# A nanobody against a Lactococcus nucleotidyltransferase domain

This site on a nucleotidyltransferase domain-containing protein from Lactococcus sets a row of carboxylates beside exposed aromatic and aliphatic side chains. A binder has to cover the oily surface without stripping water from charges it cannot pair. All structures and outcomes here are computed predictions, and no binding has been measured.

Target: MSVLSMKEIVEKIRPIIKEYQIPEVWIFGSYARNEASENSDIDLVVNSSDIDDYAFLFDLEEKIEKVLNRSVDIIEEETLYNKRTPQRERFNTSVRNEMFKLI

Starting nanobody: EVQLVESGGGLVQAGGSLGLSCSASGLIFRLYAMGWYRQAPGKQREFVARIYPSGSTFYADTVKGRFTISRDNAKNTVYLQMNSLKPEDTAVYYCSSYLPPGERYWGQGTLVTVSS

This is the structural model for those sequences.
């Protein structure tokens, strides 16, 4: 119901991050901009060089959503450097400029 | 080209029910997580419900127990059954699709108006 604090997010996701062997996690979007409301998504970037399986990413996302009780969107860090289109590059640049490390 | 087309919106009395559907094309539907978001006038878009390829679902607290998301992979269609509707459910409802690490796709939206 309320906006989660960064401390609460870290505490709740750390066991899952360890289980999935994710070395780094960043946050972006409204939470990173301090503009979140009670209905805001939690937008995360993860660094996982061993993940080529979208089922793994869906499973990770589901676990984090359950523990936070908030909608979670997860993107892989490497996609932030994929320059497929000008629109994608604008999105990637925006995320890189605002994201900050949680783990 | 991915296209998501919502239908089923309309005017309904408070306490009533309404079913939305979203037809998807240009994607391998069974691999995507599908979802619904909504945006009321003057407000930010908010999450409503999501259904994963596994069939697992997740709902916003404001709709739990009243809304049900489901999918029919044979018809490339995701549904949102809305029961016990309230005036605060009035919004444009958007279908979404997502398959990591790819991009998220959006429909054009369907208006739901709940009158008191």
């Amino acid at each position: 119901m309320s906006v989660l604090s960064m401390k609460e997010i870290v505490e709740k996701i750390r066991p899952i991050i360890k289980e999935y062997q994710i070395p780094e996690v960043w946050i972006f979007g409204s939470y990173a901009r301090n503009e979140a409301s009670e209905n805001s998504d939690i937008d995360l970037v993860v660094n996982s060089s061993d993940i080529d399986d979208y089922a793994f990413l869906f499973d990770l996302e589901e676990k984090i959503e359950k523990v936070l009780n908030r909608s979670v969107d997860i993107i892989e860090e490497e996609t932030l450097y994929n320059k497929r289109t000008p629109q994608r590059e604008r999105f990637n640049t925006s995320v890189r400029n605002e994201m900050f490390k949680l783990i | 080209e991915v296209q998501l087309v919502e239908s089923g919106g309309g005017l309904v009395q408070a306490g009533g029910s309404l079913g939305l559907s979203c037809s998807a094309s240009g994607l391998i539907f069974r691999l995507y997580a599908m979802g619904w978001y909504r945006q009321a006038p003057g407000k930010q878009r908010e999450f409503v419900a999501r259904i994963y390829p596994s069939g697992s679902t997740f709902y916003a607290d404001t709709v739990k127990g009243r809304f049900t998301i489901s999918r029919d992979n044979a018809k490339n269609t995701v549904y949102l059954q809305m029961n016990s509707l309230k005036p605060e459910d009035t919004a444009v409802y958007y279908c979404s699709s997502y398959l990591p690490p790819g991009e998220r796709y959006w429909g054009q939206g369907t208006l739901v108006t709940v009158s008191s």

Numbering is sequential along each chain, not by an antibody scheme. Every swap is in the nanobody, and target residues are labelled as such. Each mutant is built on and compared with the baseline, the best design so far.

## CDR2 against the acidic helix

Y52→K replaces a CDR2 tyrosine that lies against target F58, E61 and E62 and hydrogen-bonds to target E61 and E65. Its predicted effect is to reduce binding sharply. The mutant cannot be placed reliably on the target, so its contacts are unknown. Lysine suits the local charge, but probably cannot replace a ring that covers nonpolar surface while presenting a hydroxyl to the acids.

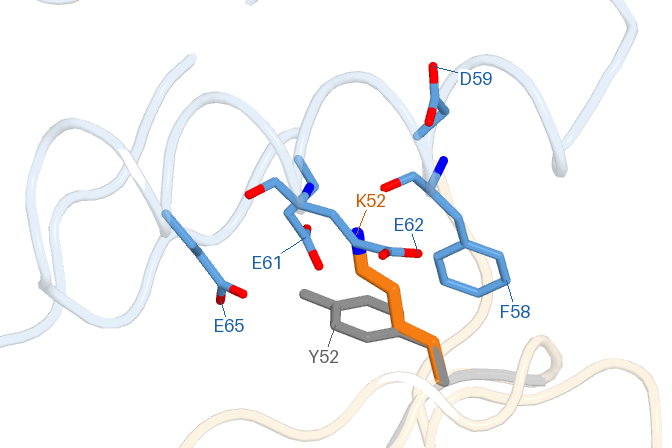
Y52→K laid onto the baseline pose near target F58, E61, E62 and E65, with the old side chain gray, the new one orange and target residues blue. Only one of the repeated predictions is pictured each time, with dashes for its possible hydrogen bonds; the text follows the consensus of the predictions, so the two can differ.

## CDR3 along the strand and its flanking helices

P101→Y changes a CDR3 proline that rests on target T79. According to the prediction, this mutant binds better than the baseline. The tyrosine keeps that contact and reaches target E76, plausibly because its larger side chain covers more surface. Nearby, binder Y98 trades its hydrogen bond to the target I74 backbone for one to target E61. Y101 joins the baseline.

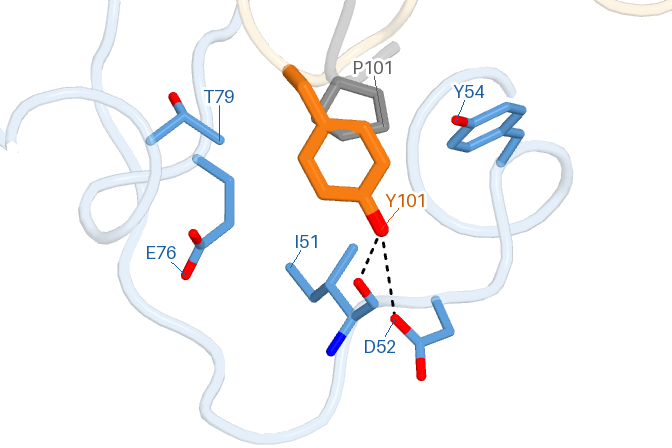
P101→Y with target Y54, E76 and T79.

Y98→N alters the CDR3 ring that now touches target F58 and hydrogen-bonds to target E61. The swap appears detrimental to modelled binding. Asparagine only grazes target F58 and D73, and is probably too short to reach the glutamate. Y98 stays.

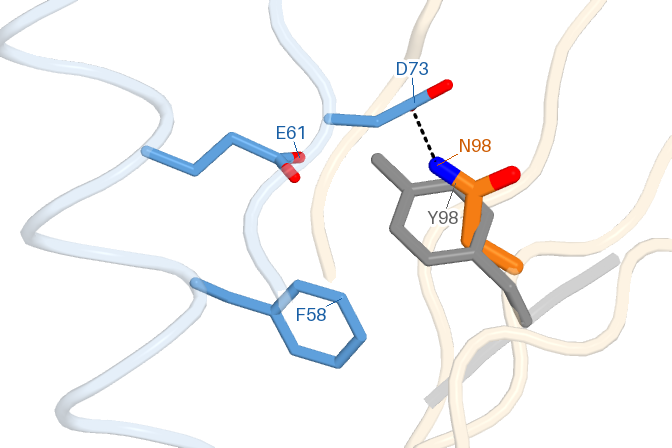
Y98→N with target F58, E61 and D73.

Y101→K replaces the ring lying on target E76 and T79. In our computational screen, binding is about unchanged. Lysine finds different partners, forming a salt bridge with target D52 and a hydrogen bond to the target I51 backbone. These polar contacts may offset the lost packing, and the baseline keeps tyrosine.

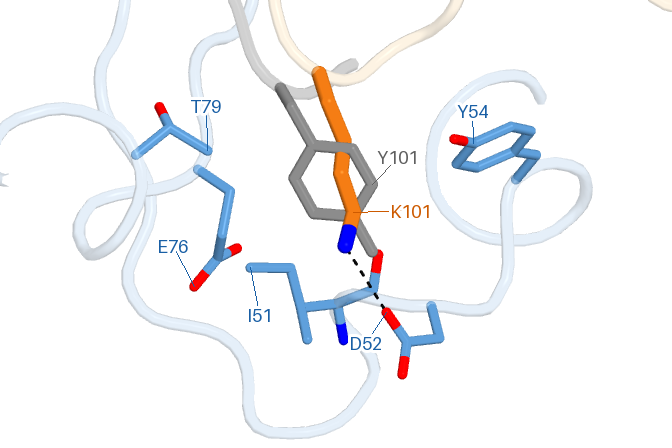
Y101→K with target I51, D52, E76 and T79.

Y98→R and R104→K come together in CDR3. Y98 contacts target F58 and E61, while R104 pairs with target D73. Predicted binding is enhanced. R98 forms salt bridges with target E61 and D73 and hydrogen-bonds to the target I74 backbone, and K104 pairs with target D41 as well as D73. Framework Q44 also gains a hydrogen bond to target S37. Fuller pairing of the acids is the likely reason, though neither swap can be credited alone. Both enter the baseline.

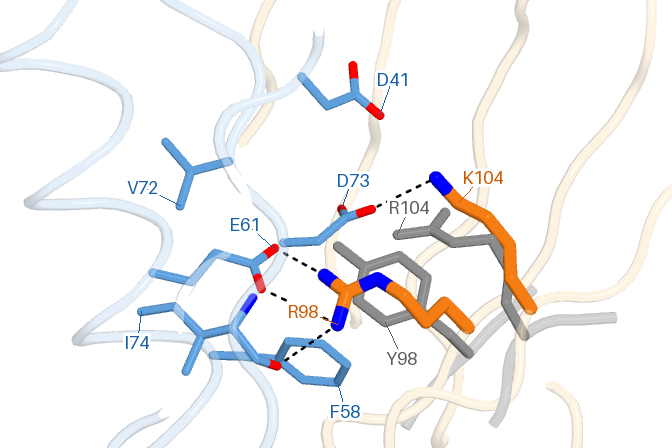
Y98→R and R104→K with target D41, E61, D73 and I74.

## The acidic cluster and the rim of the interface

R50→K changes a CDR2 arginine that pairs with target E65 and D73 and hydrogen-bonds to target S71 and the V72 backbone. The computed effect is to improve binding. Lysine keeps these partners, adds a salt bridge with target E61 and lies against target E65. Its compact ammonium group may fit among the carboxylates better than a broad guanidinium, particularly with binder R98 sharing the same acids. K50 is carried forward.

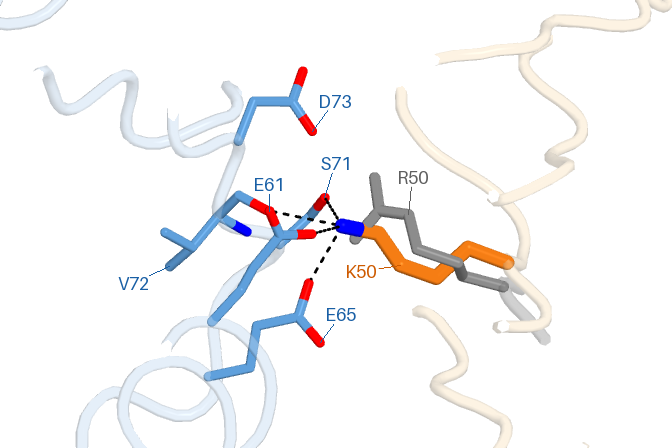
R50→K with target E61, E65, S71, V72 and D73.

E103→Y and K104→H alter the end of CDR3, where E103 leans on target R88 and K104 pairs with target D41 and D73. The prediction has this mutant binding about as well as the baseline. Y103 hydrogen-bonds to target Q87 and touches target F91, while H104 retains only a hydrogen bond to target D73. New packing may balance lost salt bridges, or both changes may matter little. Neither is kept.

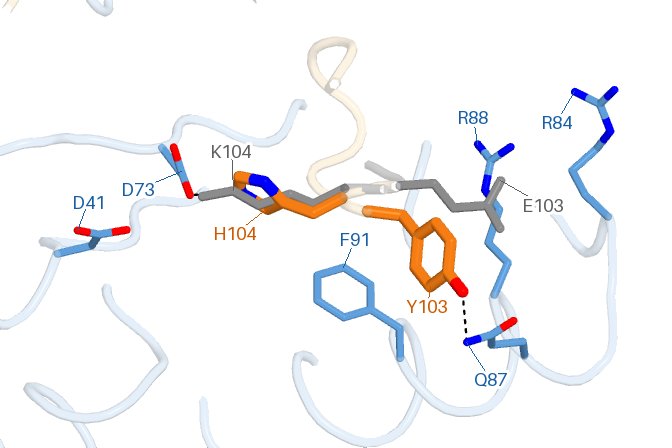
E103→Y and K104→H with target D41, D73, Q87, R88 and F91.

L31→G removes a CDR1 side chain that touches target Y54. The swap appears inconsequential for predicted binding. Glycine makes almost no contact, but binder P100 now meets target Y54, which suggests that the leucine contact is minor or easily replaced. The baseline keeps L31.

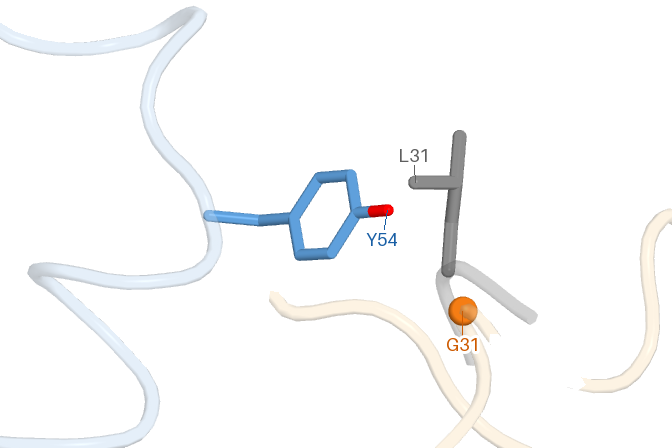
L31→G with target Y54.

## The CDR2 face and the CDR3 turn

K50→W is combined with G102→F. The lysine pairs with target E61, E65 and D73, whereas the CDR3 glycine merely brushes target T79 and R88. The screen predicts much weaker binding. W50 keeps a hydrogen bond to target S71 but has no salt bridges, F102 finds little to touch, and binder R98 loses its bond to the target I74 backbone. A bulky neutral ring among the acids is a likely cause, although the glycine swap may contribute. Both are dropped.

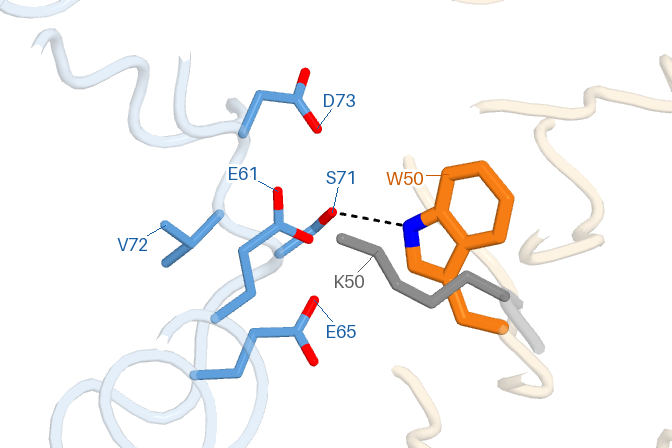
K50→W with target E61, E65, S71, V72 and D73.

K50→Y and Y52→H change both the lysine in the acidic cluster and the tyrosine lying across target F58, E61 and E62. Modelled binding is greatly diminished. No dependable complex emerges, so there are no new contacts to read. Losing the charge at 50 and shortening the ring at 52 could each be responsible, and the baseline stands.

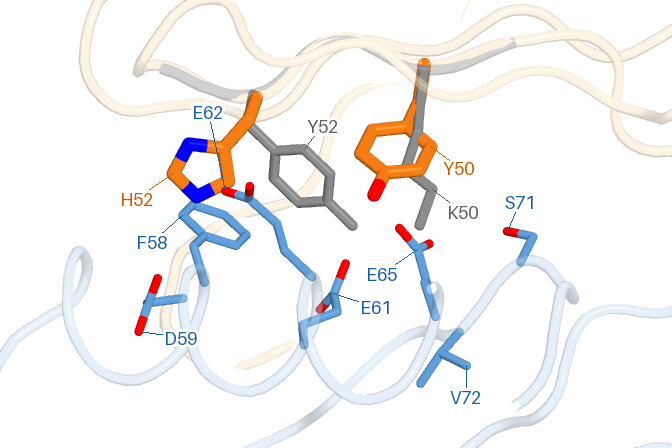
K50→Y and Y52→H laid onto the baseline pose, with target F58, E61, E62, E65 and S71.

Y52→G and G102→P pair removal of that same tyrosine with a proline at the glycine near target T79 and R88. Their predicted effect is a large reduction in binding. G52 scarcely reaches target E62. P102 nestles against target I75, T79, R88 and F91, but binder P100 loses its backbone hydrogen bond to target E76. The missing ring probably costs much, though the proline may also distort the loop. Neither swap is retained.

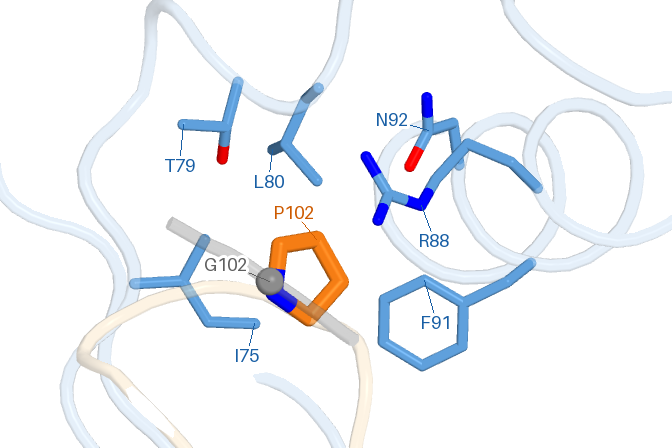
G102→P with target I75, T79, R88 and F91.

## The loop before the target strand

F58→I changes the binder's own F58, a CDR2 ring spread over target E65, N69, R70 and S71. According to the prediction, the mutant binds worse than the baseline. Isoleucine touches only target E65 and R70. A branched side chain seems to cover this stretch less well than a flat ring, so phenylalanine stays.

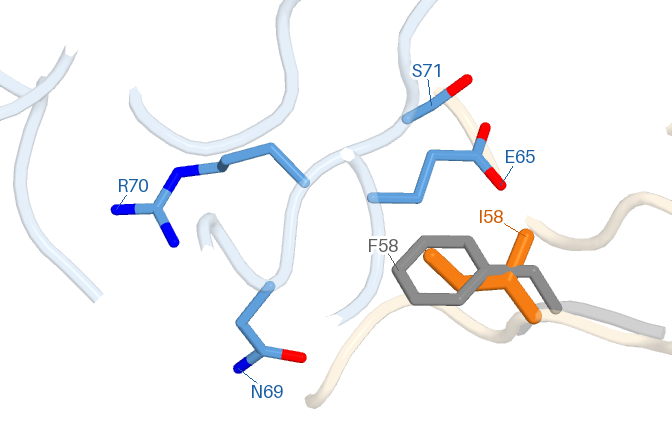
Binder F58→I with target E65, N69, R70 and S71.

F58→R replaces the same binder ring, which spans target E65 to S71. This swap appears detrimental to computed binding. Arginine lies along target E65, N69 and R70 and hydrogen-bonds to the side chain and backbone of target N69, but misses target S71. Hydrogen bonds that compete with water may not repay the loss of aromatic packing. The baseline is unchanged.

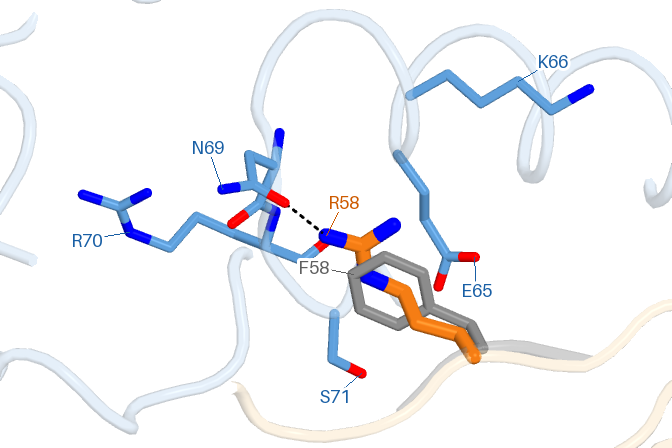
Binder F58→R with target E65, N69, R70 and S71.

## The aromatic patch and the neighboring acids

P100→E alters a CDR3 proline that sits on target L57 and F58 and makes a backbone hydrogen bond with target E76. The screen predicts weaker binding. Glutamate loses these contacts and touches only target Y54. A flexible, charged side chain probably suits this nonpolar patch poorly and no longer holds the loop in shape. P100 remains.

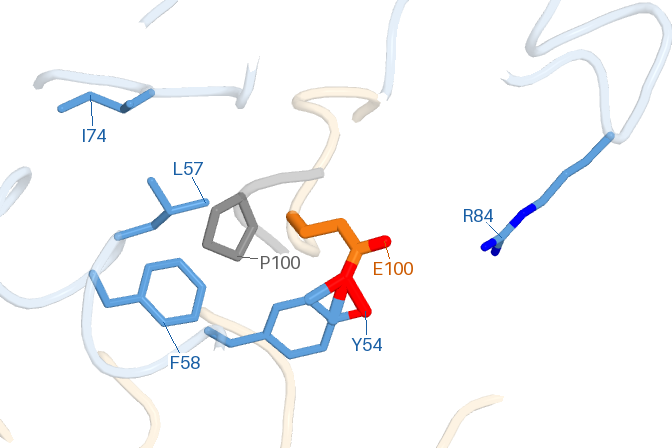
P100→E with target Y54, L57 and F58.

R98→K changes the arginine that links target E61 and D73 and hydrogen-bonds to the target I74 backbone. Predicted binding is diminished. Lysine keeps target E61 and I74 but loses target D73, and binder P100 gives up its backbone bond to target E76. The charge is the same, so side-chain shape or its effect on the loop is the likelier cause. R98 stays.

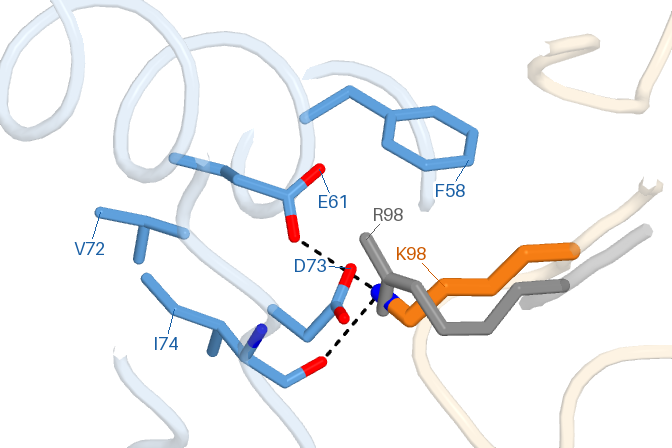
R98→K with target E61, D73 and I74.

L31→T replaces the CDR1 leucine beside target Y54. The swap does essentially nothing to predicted binding. Threonine touches the same ring, and together with the glycine mutant this suggests a tolerant position. Leucine is retained.

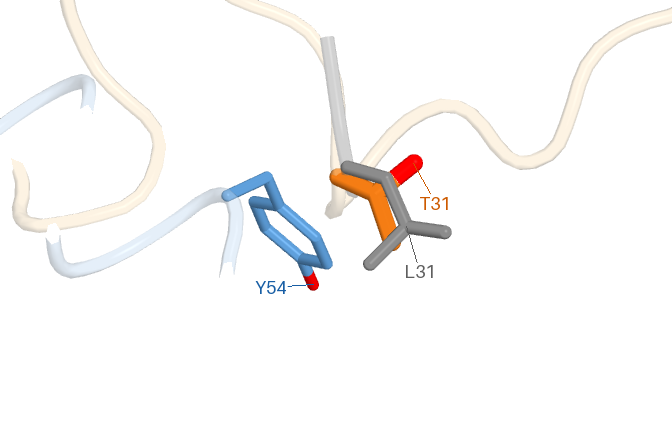
L31→T with target Y54.

K50→S changes, on its own, the lysine that pairs with target E61, E65 and D73 and bonds to target S71 and V72. The prediction has this mutant binding far worse than the baseline. Serine is left with a faint contact to target E65, and binder R98 loses its bond to the target I74 backbone. Since serine adds no bulk, the result points to a need for a long, positively charged side chain. K50 stays.

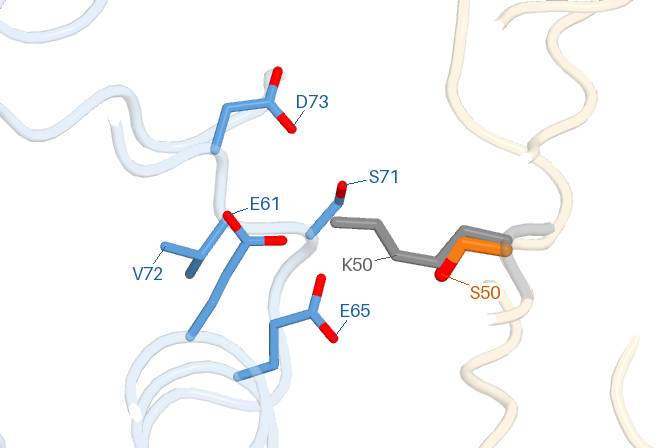
K50→S with target E61, E65, S71, V72 and D73.

R98→H replaces the arginine held by target E61, D73 and the I74 backbone. The swap appears inconsequential for modelled binding. Histidine keeps only a hydrogen bond to target E61, and binder K50 loses its bond to target S71. The contacts do not explain why histidine holds level when lysine does not. The baseline keeps arginine.

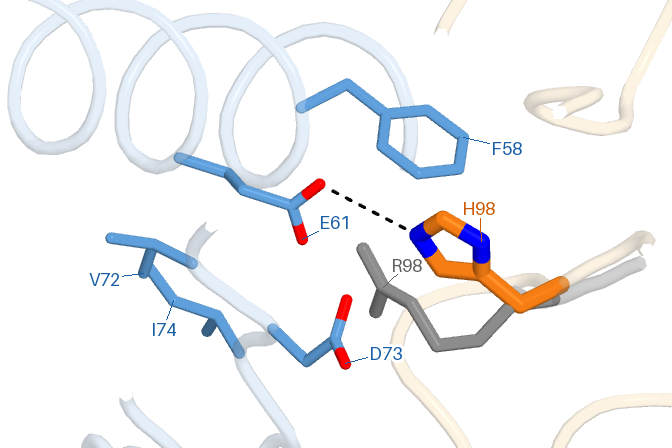
R98→H with target E61, D73 and I74.

## What the target wants

The best design carries R50→K, Y98→R, P101→Y and R104→K. Its complex is modelled with confidence, and it is predicted to bind far better than the starting nanobody.

Final nanobody: EVQLVESGGGLVQAGGSLGLSCSASGLIFRLYAMGWYRQAPGKQREFVAKIYPSGSTFYADTVKGRFTISRDNAKNTVYLQMNSLKPEDTAVYYCSSRLPYGEKYWGQGTLVTVSS

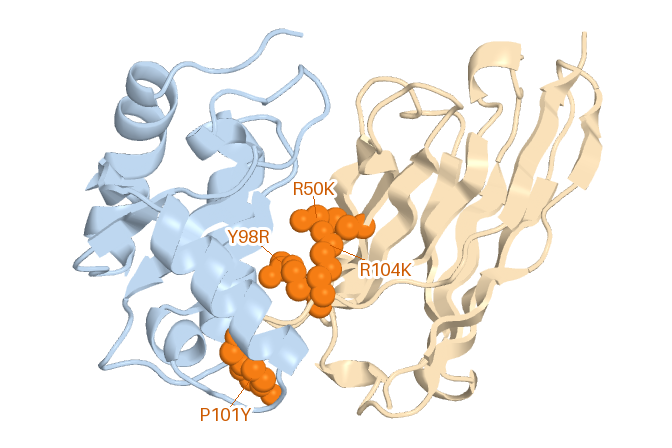
The final complex, with the target pale blue, the binder pale orange and the side chains that differ from the start as orange spheres.

The predictions favor a long cation at binder position 50, lysine ahead of arginine, to meet target E61, E65 and D73. They favor tyrosine at binder 52, where a ring can cover target F58 while its hydroxyl meets the acids. Phenylalanine at binder 58 suits the surface from target E65 to S71, and proline at binder 100 suits target L57 and F58.

At binder 98, arginine and histidine fare alike and lysine worse, so charge alone is a poor guide. Arginine there arrives together with K104, which reaches target D41 and D73. At binder 101, tyrosine beats proline and lysine does about as well as tyrosine. Position 31 is permissive, and 103 and 104 tolerate the paired change tried.

The predictions argue against a neutral residue at 50, loss of the tyrosine at 52, isoleucine or arginine at binder 58, asparagine at 98 and glutamate at 100. Position 102 changes only alongside other swaps, so its preference remains open.